Side-chain swaps in a minibinder against a bacterial YchJ-like protein

The target was a bacterial protein containing a YchJ-like middle NTF2-like domain, and the binder was a helical miniprotein of 92 residues.

Target sequence: MDKFAKCPCDSKLLYQKCCKQYHEGALPARAEALMRSRYCAYALGLSEYIMATTHPEHPEFTADRPRWQKEIENFVKHTRFDRLKVLHSEDGQDTSTVKFTAYLRQADQDASFTETSTFEKVNGKWLYKSGVIKSDPVESA

Starting binder sequence: SEMRRRVREYVEELKRFVRRHERELKKYGLEPEVDEGEGEHPPALGFVLLRVARYVKNKEIKRFLKKIAKKLLREVADENPEIRRFLEDLER

Structure prediction before any mutation:
Amino acid sequence: MDKFAKCPCDSKLLYQKCCKQYHEGALPARAEALMRSRYCAYALGLSEYIMATTHPEHPEFTADRPRWQKEIENFVKHTRFDRLKVLHSEDGQDTSTVKFTAYLRQADQDASFTETSTFEKVNGKWLYKSGVIKSDPVESA
Amino acid sequence: SEMRRRVREYVEELKRFVRRHERELKKYGLEPEVDEGEGEHPPALGFVLLRVARYVKNKEIKRFLKKIAKKLLREVADENPEIRRFLEDLER
């Protein structure tokens, strides 16, 4: 990533002043920061970060790490990550929710969606646990 | 055309399955009669089904959604190099 590039998480900050710290090991203090760093990780193809920040109860979680990594890489290879908009963030002590719209395209098709994600804090670390999504079209930017 | 007929059959199979699992799939925006079928585009619907399959815990549902998604995407793969390569990556 160019050191002058804006962070793909749409925070308006440079990557090196935003999500890079989390990709290098700093723990996000809030679920929203974790969510933004995961969106950024998808946009950059950082598969190990995605797997490491996924809760064991999430349906995608599997001990077959090579297959999981390949699935993430295929998804990233075939997806354009255009924008991220956080709509709502509710912080709890051990469980938090973040509602966001991801603006994506796949094979020239609009693949955007709005999700309400649930995060759980496990041993001091926020992990992505589950999501509820809507498939309604979203306006393009 | 024969492609349109096959796509219609896949969508009808999908609708029957979604009705059977409505409570589970509603959480991910997949409902039996969304757009009544006429507004769905095979590539777009295929990618939506693959996304929903990522959120579903039930292995039978996940397998079915992936199966229908692949069938839909295959119908346009000959004319869409990006989708053809995507399917190739999925299969190996």
């Amino acid at each position: 990533m160019d050191k002058f590039a804006k962070c793909p998480c749409d925070s308006k900050l440079l990557y090196q002043k935003c999500c890079k710290q989390y990709h290098e090991g700093a723990l996000p203090a809030r679920a929203e920061a974790l969510m933004r760093s995961r969106y950024c990780a998808y946009a950059l193809g950082l598969s190990e970060y995605i797997m490491a920040t996924t809760h064991p109860e999430h349906p995608e979680f599997t001990a077959d790490r090579p297959r999981w990594q390949k699935e993430i890489e295929n998804f990233v290879k075939h997806t354009r990550f255009d924008r991220l908009k956080v709509l709502h963030s509710e912080d709890g002590q051990d469980t938090s929710t973040v509602k966001f719209t991801a603006y994506l395209r796949q094979a020239d098709q609009d693949a955007s969606f709005t999700e309400t994600s649930t995060f759980e804090k496990v041993n001091g670390k926020w992990l992505y646990k589950s999501g509820v999504i809507k498939s309604d079209p979203v306006e393009s930017a | 055309s024969e492609m349109r007929r096959r796509v219609r059959e896949y969508v009808e199979e999908l609708k029957r399955f979604v009705r059977r699992h409505e409570r589970e799939l509603k959480k991910y925006g997949l409902e039996p009669e969304v757009d009544e079928g006429e507004g769905e585009h095979p590539p777009a619907l295929g990618f939506v089904l693959l996304r929903v399959a990522r959120y579903v815990k039930n292995k039978e549902i996940k397998r079915f959604l992936k199966k229908i998604a692949k069938k839909l995407l295959r119908e346009v793969a000959d004319e869409n190099p990006e989708i053809r390569r995507f399917l190739e990556d999925l299969e190996r």

The site on the target took in strand residues such as F113, E115 and I133, a helical face bearing N74, K77 and H78, and the loops around P59 and Q109. All structures here were modeled, so every effect on binding is a prediction, not a measurement.

Each mutant combined several swaps in the binder and was compared with the reference, the best design up to that point, beginning with the starting binder.

1. Y28I in helix 1, with the loop swaps V34I and R92Q, was computed to be favorable. Y28 had rested against target I133, whereas I28 formed a backbone hydrogen bond with it, replacing those from binder K27 and G29. Position 34 stayed off the target, and Q92 lost the arginine's bond to target K70. Binder F47, E82 and I83 gained packing on the target's D108–Q109 loop, which may have helped. This mutant became the reference.

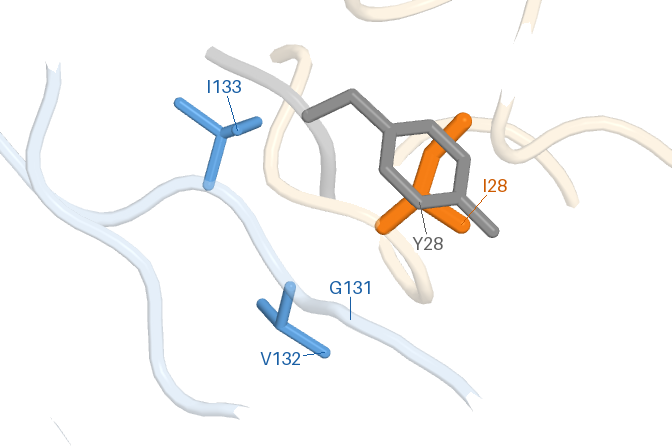
Y28I beside target G131, V132 and I133, with the old side chain gray, the new one orange and target residues blue. These views use one predicted model apiece and draw its polar contacts as dashes; some don't hold up in repeat predictions, and the text doesn't count them.

2. F47L and Y55V in helix 3, plus K57L in the following loop, were predicted to be strongly damaging. Y55 had hydrogen-bonded to target E115 and lain against I133; valine, short and without a hydroxyl, only grazed that surface, a plausible cause of the decline. L47 lost touch with target A107, while L57 sat on target P59 as the lysine had.

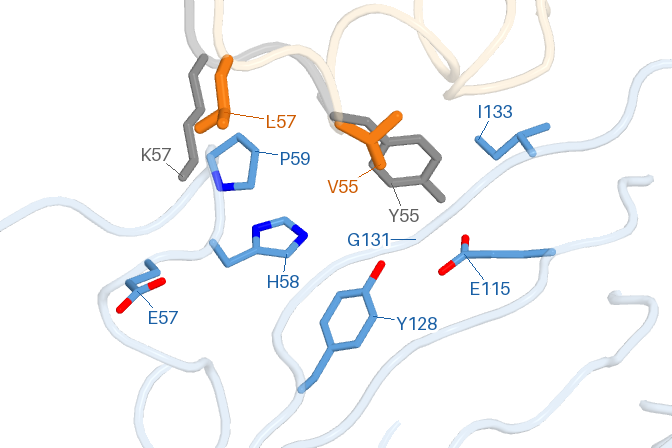
Y55V and K57L with target P59, E115, Y128 and I133.

3. Combining K27Y, I28L, Y55W and I83Y was computed to be very unfavorable. No reliable bound arrangement emerged, so the new contacts could not be read. Tryptophan is bulkier than tyrosine and lacks the hydroxyl suited to target E115, but the changes in helices 1 and 5 could also have been responsible.

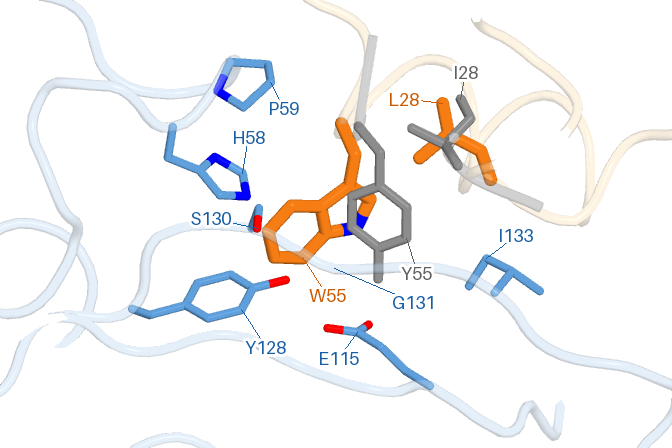
Y55W and I28L, overlaid on the earlier design's pose, near target E115, G131 and I133.

4. I28Y, with P43E and R54K in helix 3, was predicted to be damaging. R54 had formed a salt bridge with target E60 and a hydrogen bond with target Y42. Lysine kept the charge but made neither, perhaps because it lacks arginine's broad, multi-donor tip, although binder K62 picked up a bridge to E60. Y28 gave up the backbone bond to target I133, and E43 lay on target Q109 as proline had.

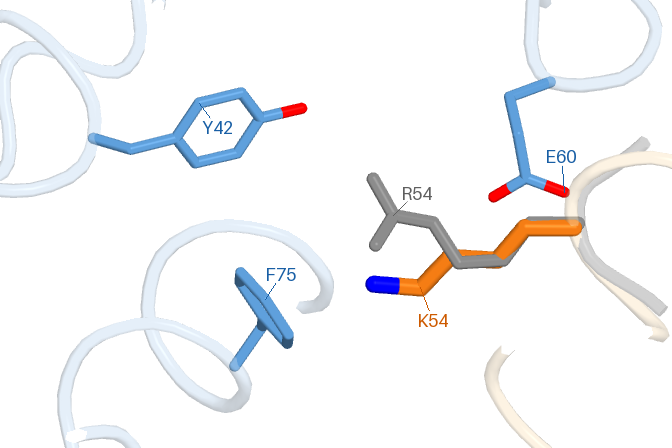
R54K with target Y42, E60 and F75.

5. For K27R, R51Q, K57L and D89E together, the computed effect was strongly unfavorable. In helix 3, R51 had lain across target F113 and I133, and the shorter glutamine reached only F113, suggesting that length mattered. In helix 5, E89 preserved the aspartate's links to target K77 and H78. L57 stayed on target P59, and R27 made no lasting contact.

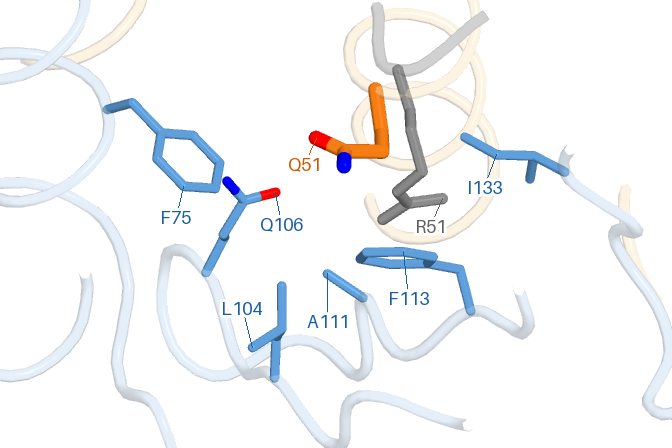
R51Q among target F75, A111, F113 and I133.

6. The mutant carrying Y55H, V56I and D89I was predicted to be severely damaging. H55 still lay against target I133 but no longer bonded to E115. I89 touched target N74 and H78, yet a hydrocarbon could not reproduce the aspartate's salt bridge to K77 or hydrogen bond to H78. Either polar loss might explain the result, while loop position 56 merely brushed target P59 before and after.

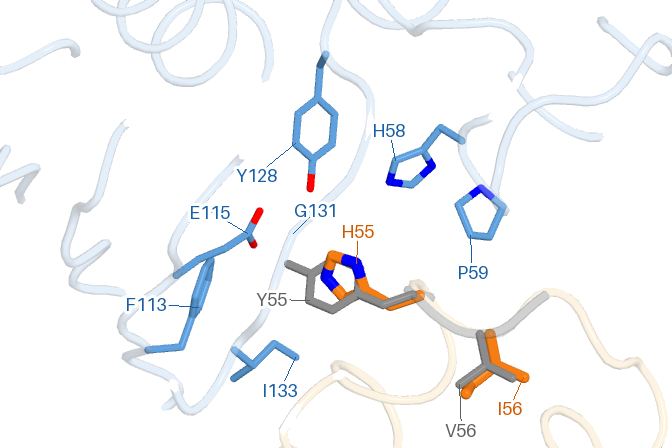
Y55H and V56I near target P59, E115, G131 and I133.

7. I28Y and P43E, this time with I83V in helix 5, were computed to be favorable. With tyrosine back at 28, binder K27 and G29 regained their backbone bonds to target I133. E43 lay on target Q109 and binder H41 gained a hydrogen bond to it, while the smaller V83 left Q109 and just skimmed A107. The contrast with mutant 4 implied that keeping R54, adopting V83, or both made the difference. This became the new reference.

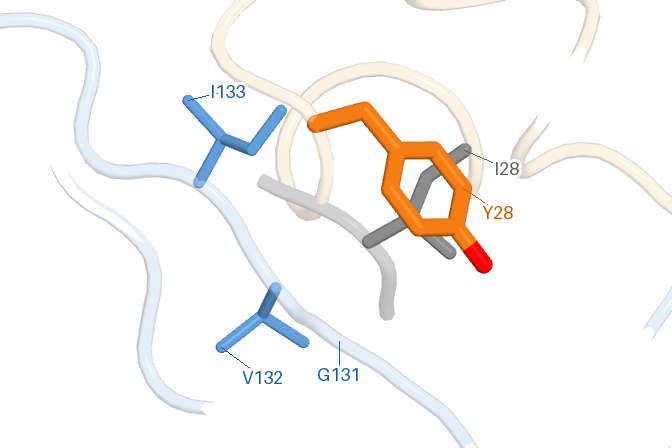
I28Y beside target G131, V132 and I133.

8. R51W, K57R and the helix 5 swap F86Y were predicted to be highly damaging. W51 met the target's aromatic F75 and F113 but lost arginine's contact with I133 and its hydrogen bond to the A111 backbone, and binder G29 lost its bond to I133. A rigid ring seemed a poor substitute for a flexible chain with a polar tip. R57 traded target P59 for a bond to the target's E57 backbone, and Y86 remained on target H78.

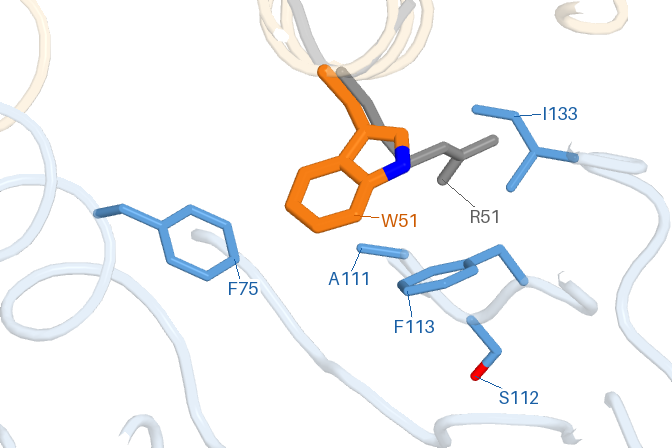
R51W with target F75, A111, F113 and I133.

9. Modeling R51K, Y55E and Q92R gave a very unfavorable result, with no dependable pose for the binder. Glutamate at 55 would bring a negative charge toward target E115, and lysine at 51 might not reproduce arginine's bond to the target's A111 backbone. Both explanations remained conjecture.

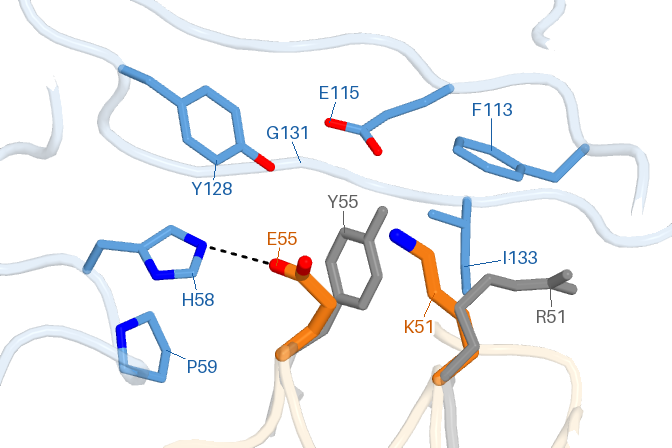
Y55E and R51K near target F113, E115 and I133.

10. Y28D, with E43Q and A44S in helix 3, was computed to be unfavorable. Q43 and S44 added hydrogen bonds to target Q109, Q43 also bonded to the target's A107 backbone, and D28 touched target V132 and paired its backbone with I133. However, binder K27 and G29 lost their bonds to I133, and binder H41 lost its bond to Q109. The new polar contacts apparently did not repay those they displaced.

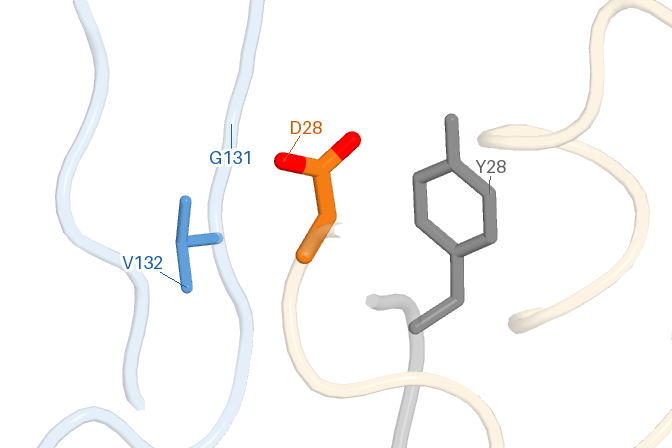
Y28D by target G131 and V132, with the old binder overlaid on the new pose.

11. Together, V56L, V83S and D89V were predicted to be severely damaging, and the binder could not be placed with confidence. Both replaced valines had been marginal to the interface, whereas D89 had engaged target N74, K77 and H78. Removing its carboxylate was a likely culprit, though effects on the binder's own fold could not be excluded.

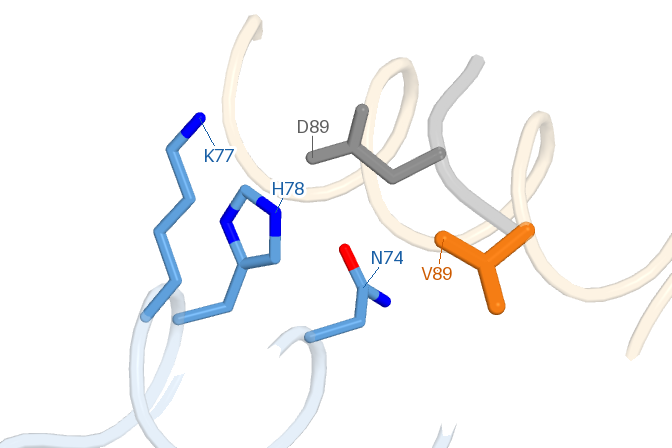
D89V with target N74, K77 and H78.

12. E36Y in helix 2, A44L and D89E were computed to be strongly unfavorable. The model offered no trustworthy complex. E36 had been off the target, but A44 had sat against target Q109, where leucine may have been too large. E89 had kept its polar contacts in mutant 5, although that mutant also fared badly, so the lengthening remained suspect.

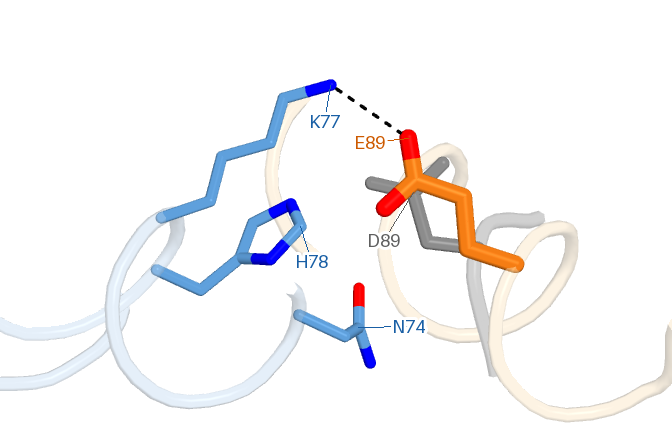
D89E with target N74, K77 and H78.

13. The loop swap H41Q, joined by Y55K and F86L, was predicted to be very damaging. K55 formed a salt bridge with target E115 and a hydrogen bond with Y128, but no longer packed against E115 or G131, and binder R51 lost its bond to target A111. Complementary charge apparently could not replace a flat ring. Q41 still bonded to target Q109, and L86 still touched target H78.

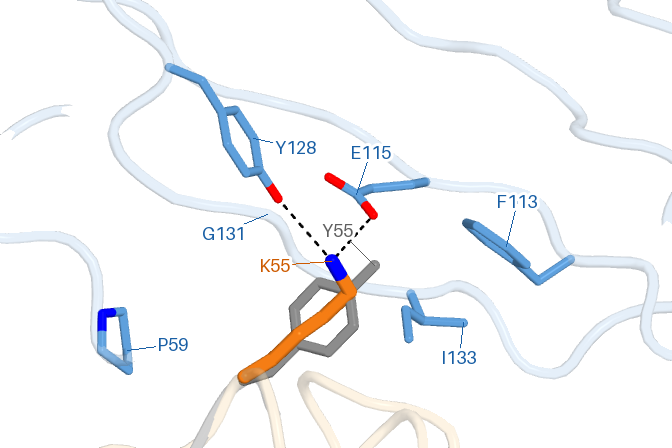
Y55K among target E115, Y128, G131 and I133.

14. With E43N and the loop swaps E31R and N80S, the computed effect was highly unfavorable. N43 still touched target Q109, position 31 had no stable contact either way, and S80 lost only a faint one with target A107. These local changes explained little. Elsewhere, the bonds from binder K27 and G29 to target I133 and from binder H41 to target Q109 disappeared, as in mutant 10.

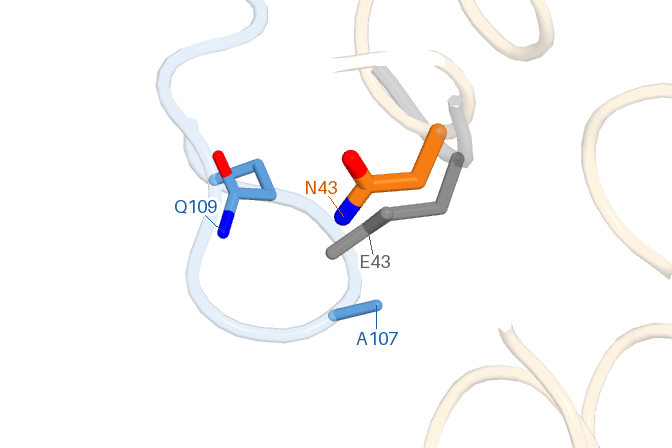
E43N beside target A107 and Q109.

15. E31Q, R51D and F86K were predicted to be strongly damaging, leaving the binding pose uncertain. Aspartate is short and acidic, so it was unlikely to span target F113 and I133 or donate arginine's hydrogen bond to A111. K86 also removed the ring that had rested on target H78.

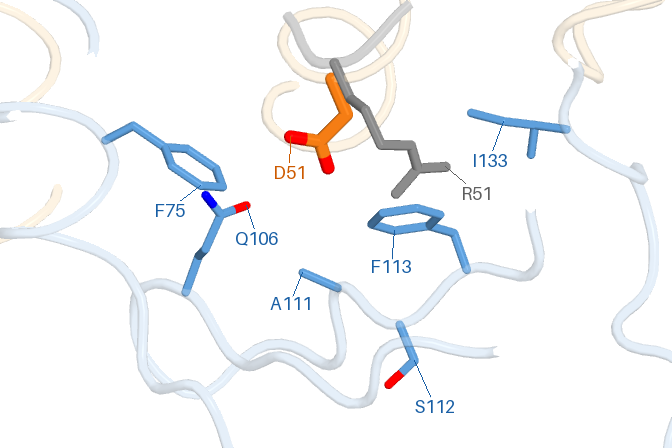
R51D, overlaid on the earlier design's pose, near target A111, F113 and I133.

16. The set R54N, E82S and F86N was computed to be very unfavorable. Without a credible pose, only the former contacts offered clues. Neutral asparagine could not keep R54's salt bridge to target E60, while the smaller S82 and N86 would offer less surface to target A107 and H78.

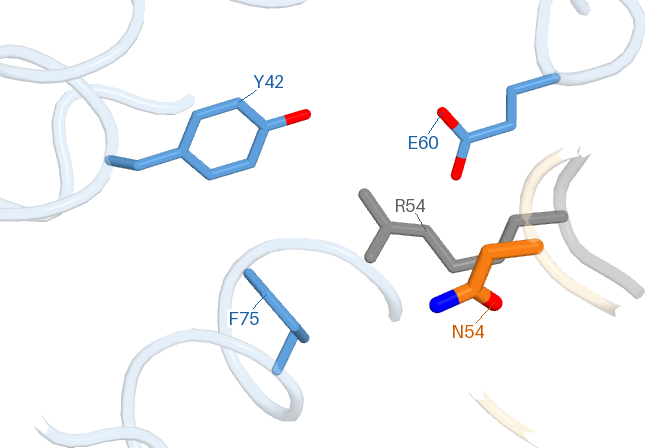
R54N, overlaid on the earlier design's pose, with target Y42, E60 and F75.

17. K15E in helix 1, E38Y in helix 2, V48K in helix 3 and F86Y were predicted to be advantageous. Positions 15, 38 and 48 made no persistent target contact before or after, and Y86 rested on target H78 as phenylalanine had. The contacts did not explain the gain, which may have arisen within the binder. Because mutant 8 also carried F86Y, its decline more likely came from R51W or K57R. All four swaps were kept.

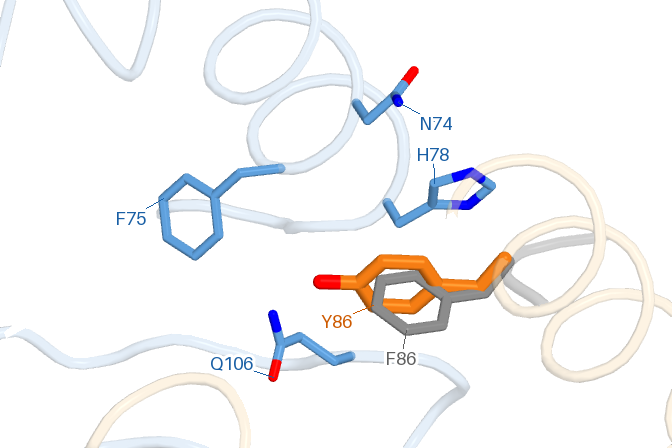
F86Y with target N74, F75, H78 and Q106.

Mutant 17 was the best design overall, predicted to be far better than the start and modeled with a confident interface. It carried K15E, V34I, E38Y, P43E, V48K, I83V, F86Y and R92Q, with position 28 back at tyrosine.

Final binder sequence: SEMRRRVREYVEELERFVRRHERELKKYGLEPEIDEGYGEHPEALGFKLLRVARYVKNKEIKRFLKKIAKKLLREVADENPEVRRYLEDLEQ

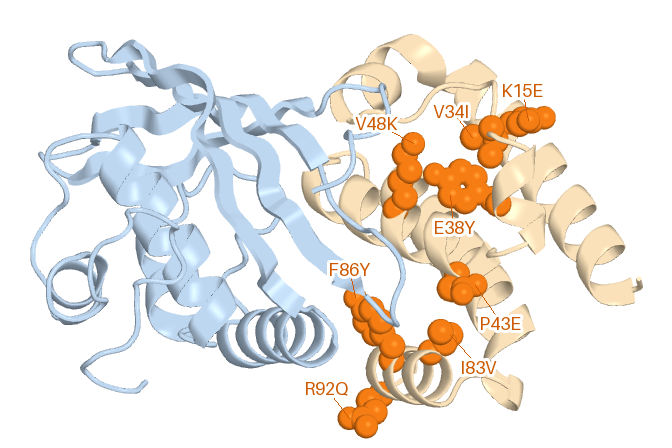
The final complex, with the target pale blue, the binder pale orange and side chains that differ from the start shown as orange spheres.

The predictions favored a binder that kept three side chains on helix 3: arginine at 51, long enough to cover target F113 and I133 and bond to the A111 backbone; arginine at 54, pairing with target E60 and Y42; and tyrosine at 55, offering a hydroxyl to target E115 and a ring to G131 and I133. On helix 5, they favored aspartate at 89 for target K77 and H78, and an aromatic ring at 86 against H78.

Around this core, the preferred models had backbone bonds from binder K27 and G29 to target I133, binder K57 on target P59, and binder H41, E43, a small A44 and F47 around the target's Q106–Q109 stretch. Since swaps always came in groups, each preference was an inference. On that basis, the predictions argued against replacing R51, R54 or Y55, even with similar residues, against removing the charge at 89, and against adding hydrogen bonds at the expense of existing ones.